Biochemist: The target is the antitoxin VbhA domain-containing protein from Hymenobacter: MPYSSFLTPPAGLSPEQHQQWTRRQYVAECAIDFLAAKDQSLNDSVLAHLQDYVSGEASLGQAIGRLVDYFARESGAGHQPLAS

The starting nanobody, numbered sequentially, is: EVQLVESGGGLVQPGGSLTLSCAASGFTDDIVVMAWYRQAPGKKRELVAGVLGDRFTLYMDSVKGRFTISRDNAKNSVYLQMNSLRAEDTAVYYCAANAVTPSPSRKDYWGQGTLVTVSS

This is the structural model for those sequences.
Amino acid sequence: MPYSSFLTPPAGLSPEQHQQWTRRQYVAECAIDFLAAKDQSLNDSVLAHLQDYVSGEASLGQAIGRLVDYFARESGAGHQPLAS
Amino acid sequence: EVQLVESGGGLVQPGGSLTLSCAASGFTDDIVVMAWYRQAPGKKRELVAGVLGDRFTLYMDSVKGRFTISRDNAKNSVYLQMNSLRAEDTAVYYCAANAVTPSPSRKDYWGQGTLVTVSS
Repeated sequence: MPYSSFLTPPAGLSPEQHQQWTRRQYVAECAIDFLAAKDQSLNDSVLAHLQDYVSGEASLGQAIGRLVDYFARESGAGHQPLAS
Repeated sequence: EVQLVESGGGLVQPGGSLTLSCAASGFTDDIVVMAWYRQAPGKKRELVAGVLGDRFTLYMDSVKGRFTISRDNAKNSVYLQMNSLRAEDTAVYYCAANAVTPSPSRKDYWGQGTLVTVSS
């Protein structure tokens, strides 16, 4: 069953901003449905990266890139990221 | 008109390889997910592999390590390289895409299917 885990749009958005928020949320919900169909874990970190996209704080490409990095760390498939 | 066209299916021996291709045309909005599904005789259609955006890939456990999905954004195409094929991979393979339309709904698009038969 679809379930929205995203914040409601903040008060004070222009009609255009509200429309863009709604469109991005639909895109993020497509991503959630795809991940859920594969039984990929949907935890707070995954949802936070998608929320950044929904809120307009990150592009779709940035959000996807962060998901790729997150899942690579979860798998332990390679070098530890450089600390600094 | 939105269209997904699969190709590359055929008869192959166990241990063999095939590459499936899917060309998407007529899309005016962003394609968010492209994926391959398959349906074996008497079974429900199941996800095989998918790509979110341009680079996040997922595979069902039964094909992981043997199949590789890739997406060519310039051509709006997705490919499924199938190696080490087994009899249980026999199915009709469908290309699917999810796109966000100008109206507030998600739309799922499906190709016609391409048959892969793995038989000695």

Structural biologist: Every verdict on binding, like every structure, comes from prediction rather than measurement.

Biochemist: What does G to F at position 50 of the binder do?

Structural biologist: It is predicted to be deleterious. G50, in CDR2, grazes the target's F34, and the mutant has no reliable placement, perhaps because a ring cannot fit there.

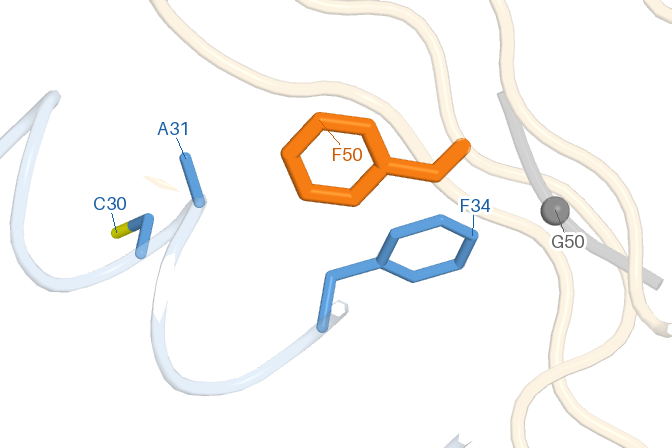
G to F at position 50 near target C30, A31 and F34, with the old side chain gray, the new orange and the target blue. Throughout, dashed lines are the polar contacts of just the one model drawn; the text counts only contacts that most of the models share.

Biochemist: And L to Q at position 58, with R to Y at position 106?

Structural biologist: The pair is expected to enhance affinity greatly and becomes the incumbent, our best so far. In CDR2, Q58 keeps target F34 and K38 but drops L35. In CDR3, Y106 gives up arginine's packing on target C30 and salt bridge to D33. The binder shifts, bringing its D30 against target V27 and Y53, and neither swap can take sole credit.

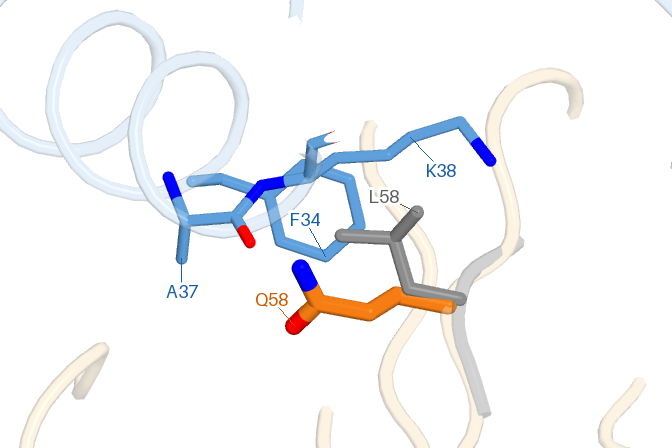
L to Q at position 58 near target F34, A37 and K38, with the old binder overlaid on the new pose.

Biochemist: What about F to L at position 56, with D to S at position 108?

Structural biologist: This mutant is predicted to be beneficial and takes over. CDR2's L56 keeps the hydrophobic target residues L67, V68 and F71, trading L82 for L35, while position 108 loses a faint contact with target Y26. The pose moves again, and binder D30 replaces D29 in a salt bridge to target R23.

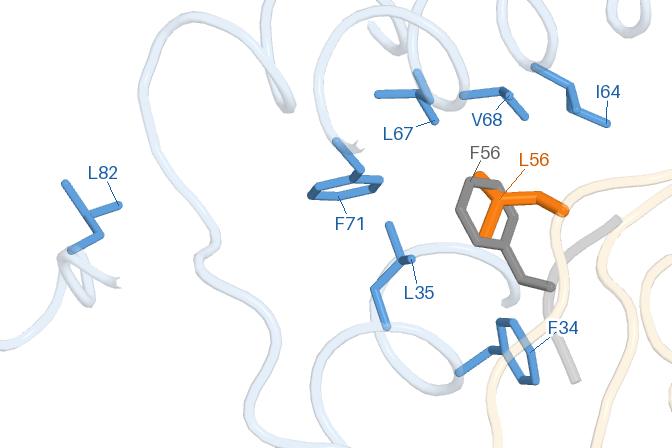
F to L at position 56 among target L35, L67, V68 and F71.

Biochemist: D to E at position 30?

Structural biologist: The prediction is neutral. The longer CDR1 acid loses the bridge to target R23, but binder D29 picks it up, which may compensate.

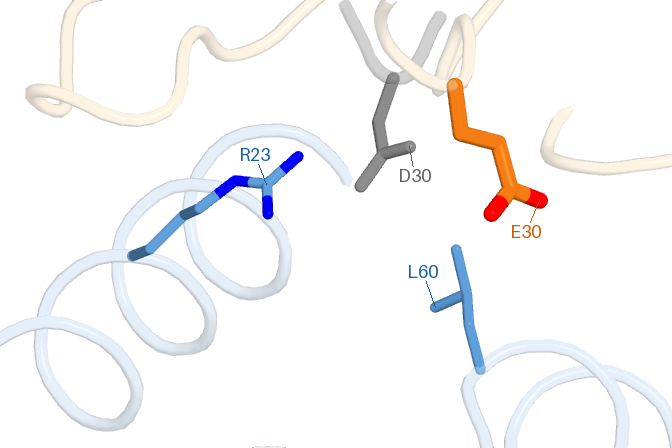
D to E at position 30, with target R23 and L60.

Biochemist: How about V to Q at position 33, plus L to M at position 56?

Structural biologist: They are expected to reduce affinity sharply. Both new residues meet target F34, but M56 lets go of L35, and binder D30 and V100 lose their bonds to R23. Burying a polar glutamine in place of CDR1's valine may be costly.

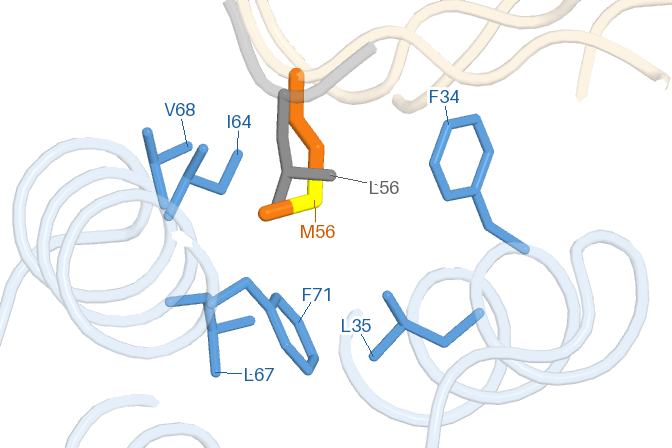
L to M at position 56 among target F34, L35, V68 and F71.

Biochemist: G to L at position 50, with R to S at position 55?

Structural biologist: That is predicted to be strongly deleterious, with no dependable pose. CDR2's R55 only skims the target helix around I64, and I suspect crowding at position 50 again.

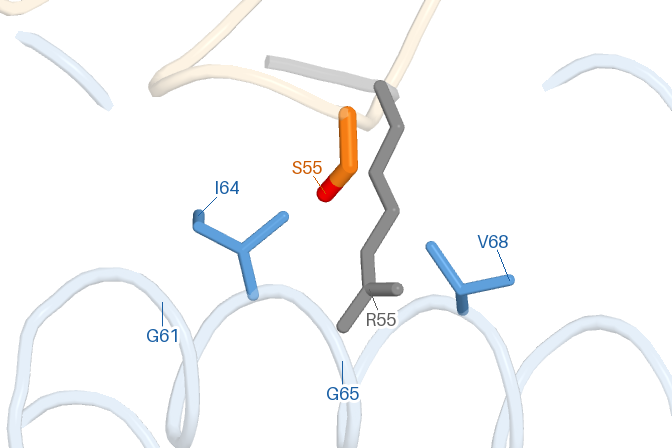
R to S at position 55 beside target G61, I64, G65 and V68.

Biochemist: What of Q to L at position 58, with P to G at position 104?

Structural biologist: Expected affinity is much reduced. L58 retains target F34 and K38, but CDR3's proline rests on target T22, R23 and Y26, whereas glycine just brushes Y26. Lost packing and a looser loop are plausible causes.

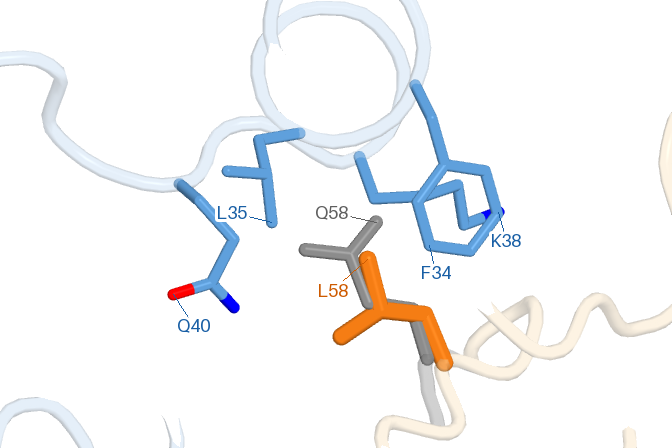
Q to L at position 58 near target F34, K38 and Q40.

Biochemist: D to S at position 30, and L to F at position 56?

Structural biologist: Together they are predicted to be neutral. S30 hydrogen-bonds to target R23 in place of the salt bridge, and F56 covers much the same hydrophobic patch as leucine.

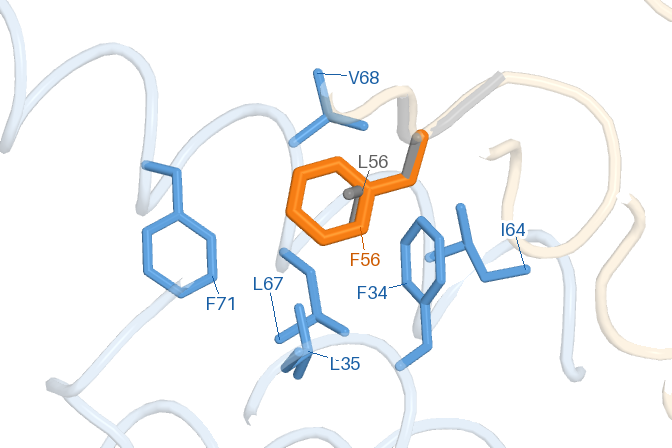
L to F at position 56 among target F34, L35, V68 and F71.

Biochemist: And G to V at position 50, with S to N at position 103?

Structural biologist: The prediction is severely deleterious. CDR3's S103 has a backbone hydrogen bond to target Q19, but the mutant cannot be placed with confidence. Even valine may be too large at position 50.

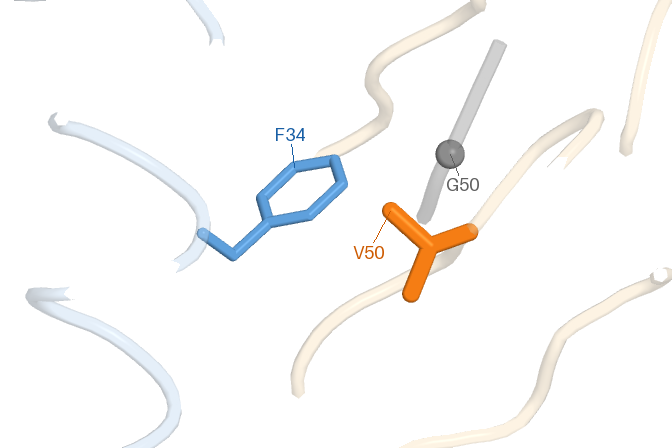
G to V at position 50 beside target F34.

Biochemist: D to E at position 30, alongside V to N at position 32?

Structural biologist: These are expected to reduce affinity greatly. E30 leaves target R23, and CDR1's N32 keeps target V27 but loses C30. Since E30 alone is predicted neutral, the likelier cause is a polar amide on a nonpolar surface.

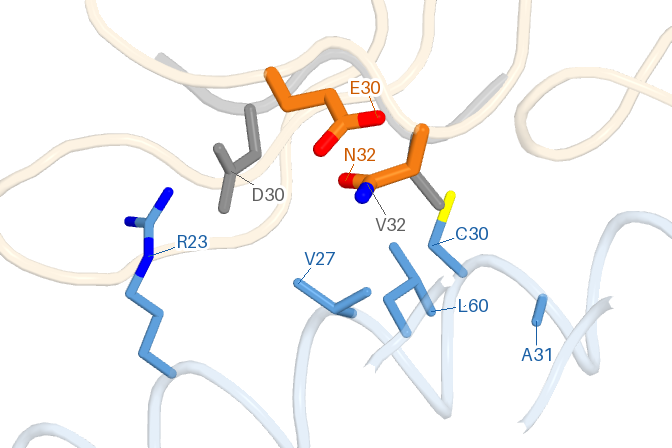
V to N at position 32 and D to E at position 30, with target R23, V27 and C30.

Biochemist: What does V to K at position 51 do?

Structural biologist: It is predicted to be neutral. Either CDR2 residue hardly reaches target F34, so this side chain probably contributes little to the interface.

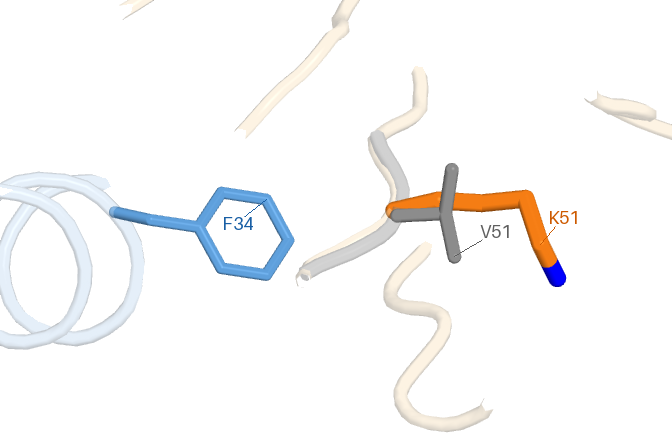
V to K at position 51 near target F34.

Biochemist: L to Y at position 52, with S to L at position 103?

Structural biologist: A large reduction in affinity is expected, and no trustworthy pose emerges. CDR2's L52 nestles among target A31, F34 and I64, where tyrosine may be too bulky, though replacing S103 beside target Q19 could contribute.

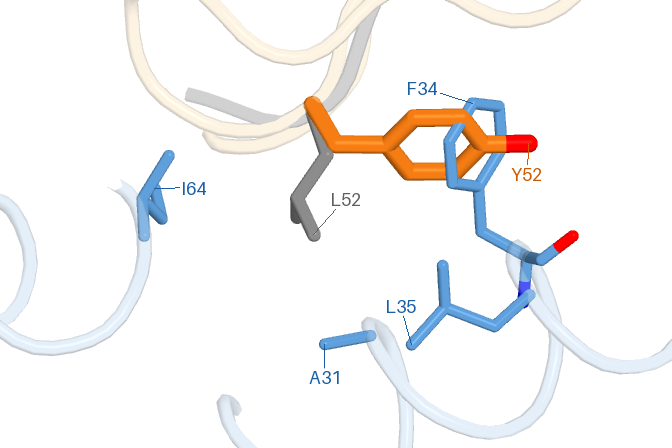
L to Y at position 52, overlaid on the earlier pose, with target A31, F34 and I64.

Biochemist: Q to Y at position 58?

Structural biologist: This swap is predicted to be deleterious. Tyrosine lies against target F34 and K38 just as glutamine does, so the contacts don't explain it.

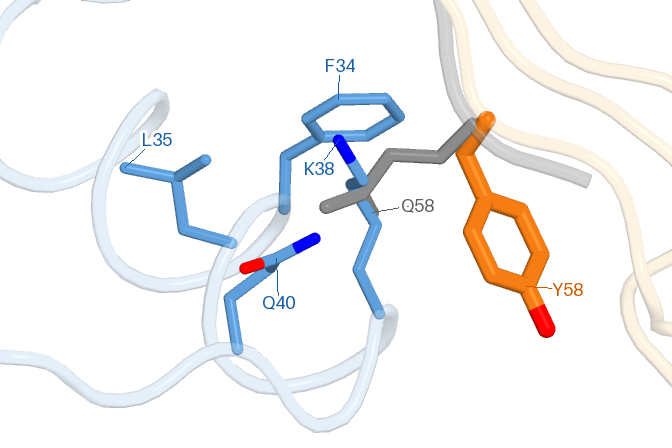
Q to Y at position 58 near target F34 and K38.

Biochemist: How about Q to L at position 58, with P to R at position 102?

Structural biologist: Predicted affinity is about unchanged. L58 adds target L35 and Q40, and CDR3's R102 keeps the backbone hydrogen bond to target Q19. That points to glycine at 104 as the trouble in the earlier pairing.

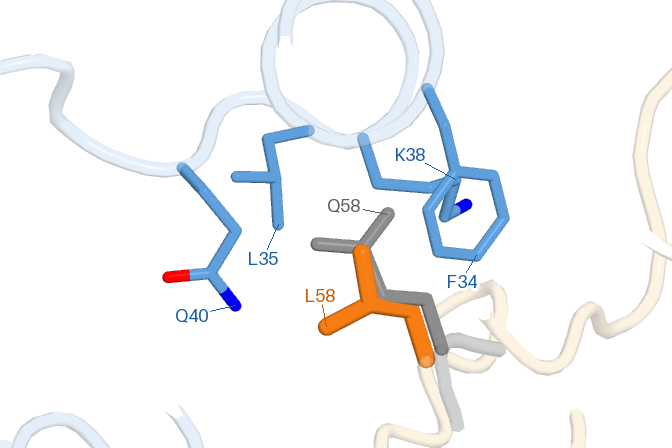
Q to L at position 58 with target F34, L35, K38 and Q40.

Biochemist: R to L at position 55, plus Y to D at position 59?

Structural biologist: They are expected to reduce affinity. L55 gains target I64 and a backbone bond with L82, and D59's backbone bonds to target K38. Binder L56 loses target L67, but the contacts offer no clear explanation.

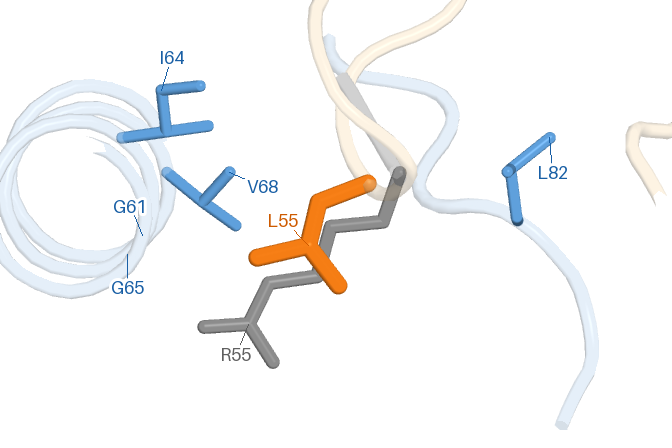
R to L at position 55 near target I64 and L82.

Biochemist: And D to Y at position 54, with L to F at position 56?

Structural biologist: Neutral is the prediction. CDR2's D54 scarcely meets target I64, and tyrosine finds no lasting partner. F56 keeps leucine's contacts and adds target F34, so either hydrophobic residue seems to suit.

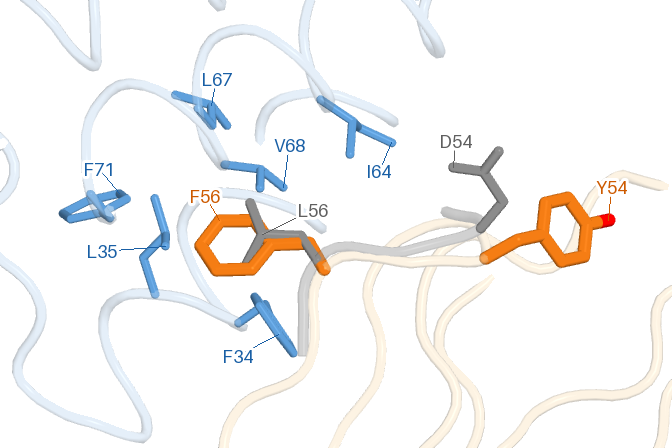
L to F at position 56 and D to Y at position 54, with target F34, I64 and F71.

Biochemist: L to K at position 52, with P to E at position 102?

Structural biologist: This mutant is predicted to be highly deleterious and lacks a convincing pose. Lysine would put a charge among target A31, F34 and I64, probably a greater cost than altering P102, which bonds to target Q19 through its backbone.

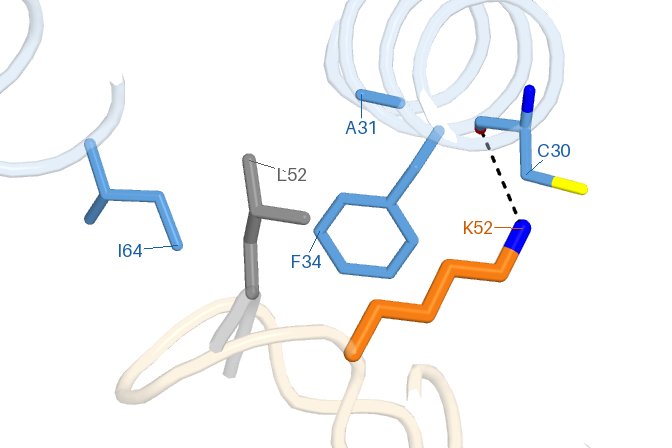
L to K at position 52 near target A31, F34 and I64.

Biochemist: What about Y to R at position 106?

Structural biologist: It is expected to enhance affinity and gives a new incumbent. Tyrosine contacts target C30, whereas arginine lies along Y26, E29 and C30 and forms salt bridges with E29 and D33. Its positive charge appears to suit this acidic patch.

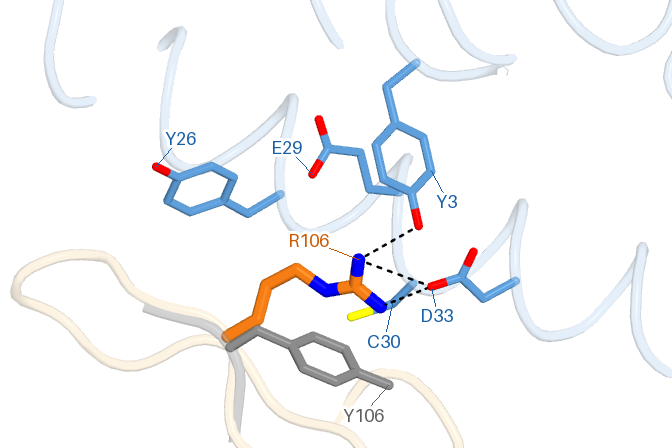
Y to R at position 106 with target Y26, E29, C30 and D33.

Biochemist: L to Y at position 52, with Q to D at position 58?

Structural biologist: The pair is predicted to be very deleterious, leaving no credible pose. Both replaced residues sit against target F34. Tyrosine may again crowd that site, though aspartate's share is unknown.

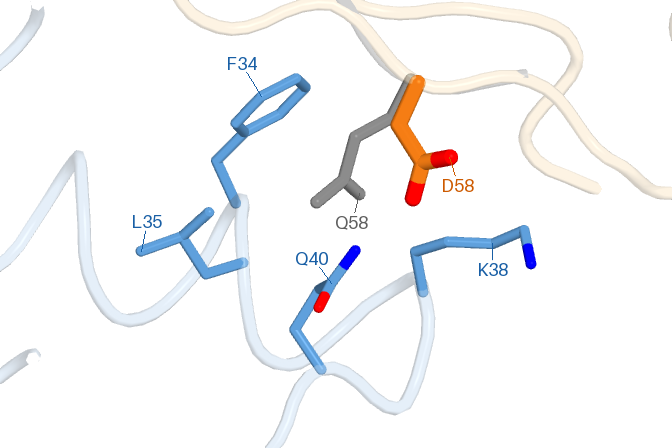
Q to D at position 58, overlaid on the earlier pose, with target F34 and K38.

Biochemist: Which design ranks highest overall?

Structural biologist: The incumbent carrying Q58, L56 and S108, with R106 restored, has a confidently modelled interface and is predicted to bind far better than the start: EVQLVESGGGLVQPGGSLTLSCAASGFTDDIVVMAWYRQAPGKKRELVAGVLGDRLTQYMDSVKGRFTISRDNAKNSVYLQMNSLRAEDTAVYYCAANAVTPSPSRKSYWGQGTLVTVSS

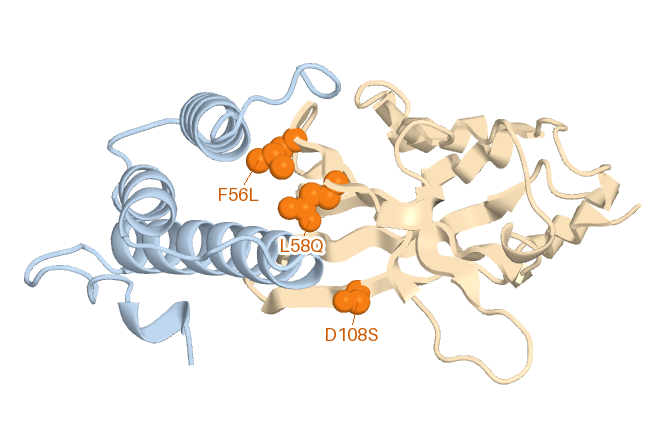
The whole complex, target pale blue and binder pale orange, with side chains that differ from the start as orange spheres.

Biochemist: So what does this target want from a binder?

Structural biologist: The predictions favor hydrophobic side chains against its helices: binder V32 on target V27 and C30, V33 on F34, L52 among A31, F34 and I64, and leucine or phenylalanine at 56 against V68 and F71. In CDR3, they favor proline at 104 against target Y26 and arginine at 106 pairing with E29 and D33. Binder position 58 takes glutamine, and apparently leucine, better than tyrosine, while 30 and 51 tolerate change.

They disfavor enlarging binder G50. Judging from paired swaps only, they also disfavor polar residues at 32 and 33, bulk or charge at 52, and glycine at 104.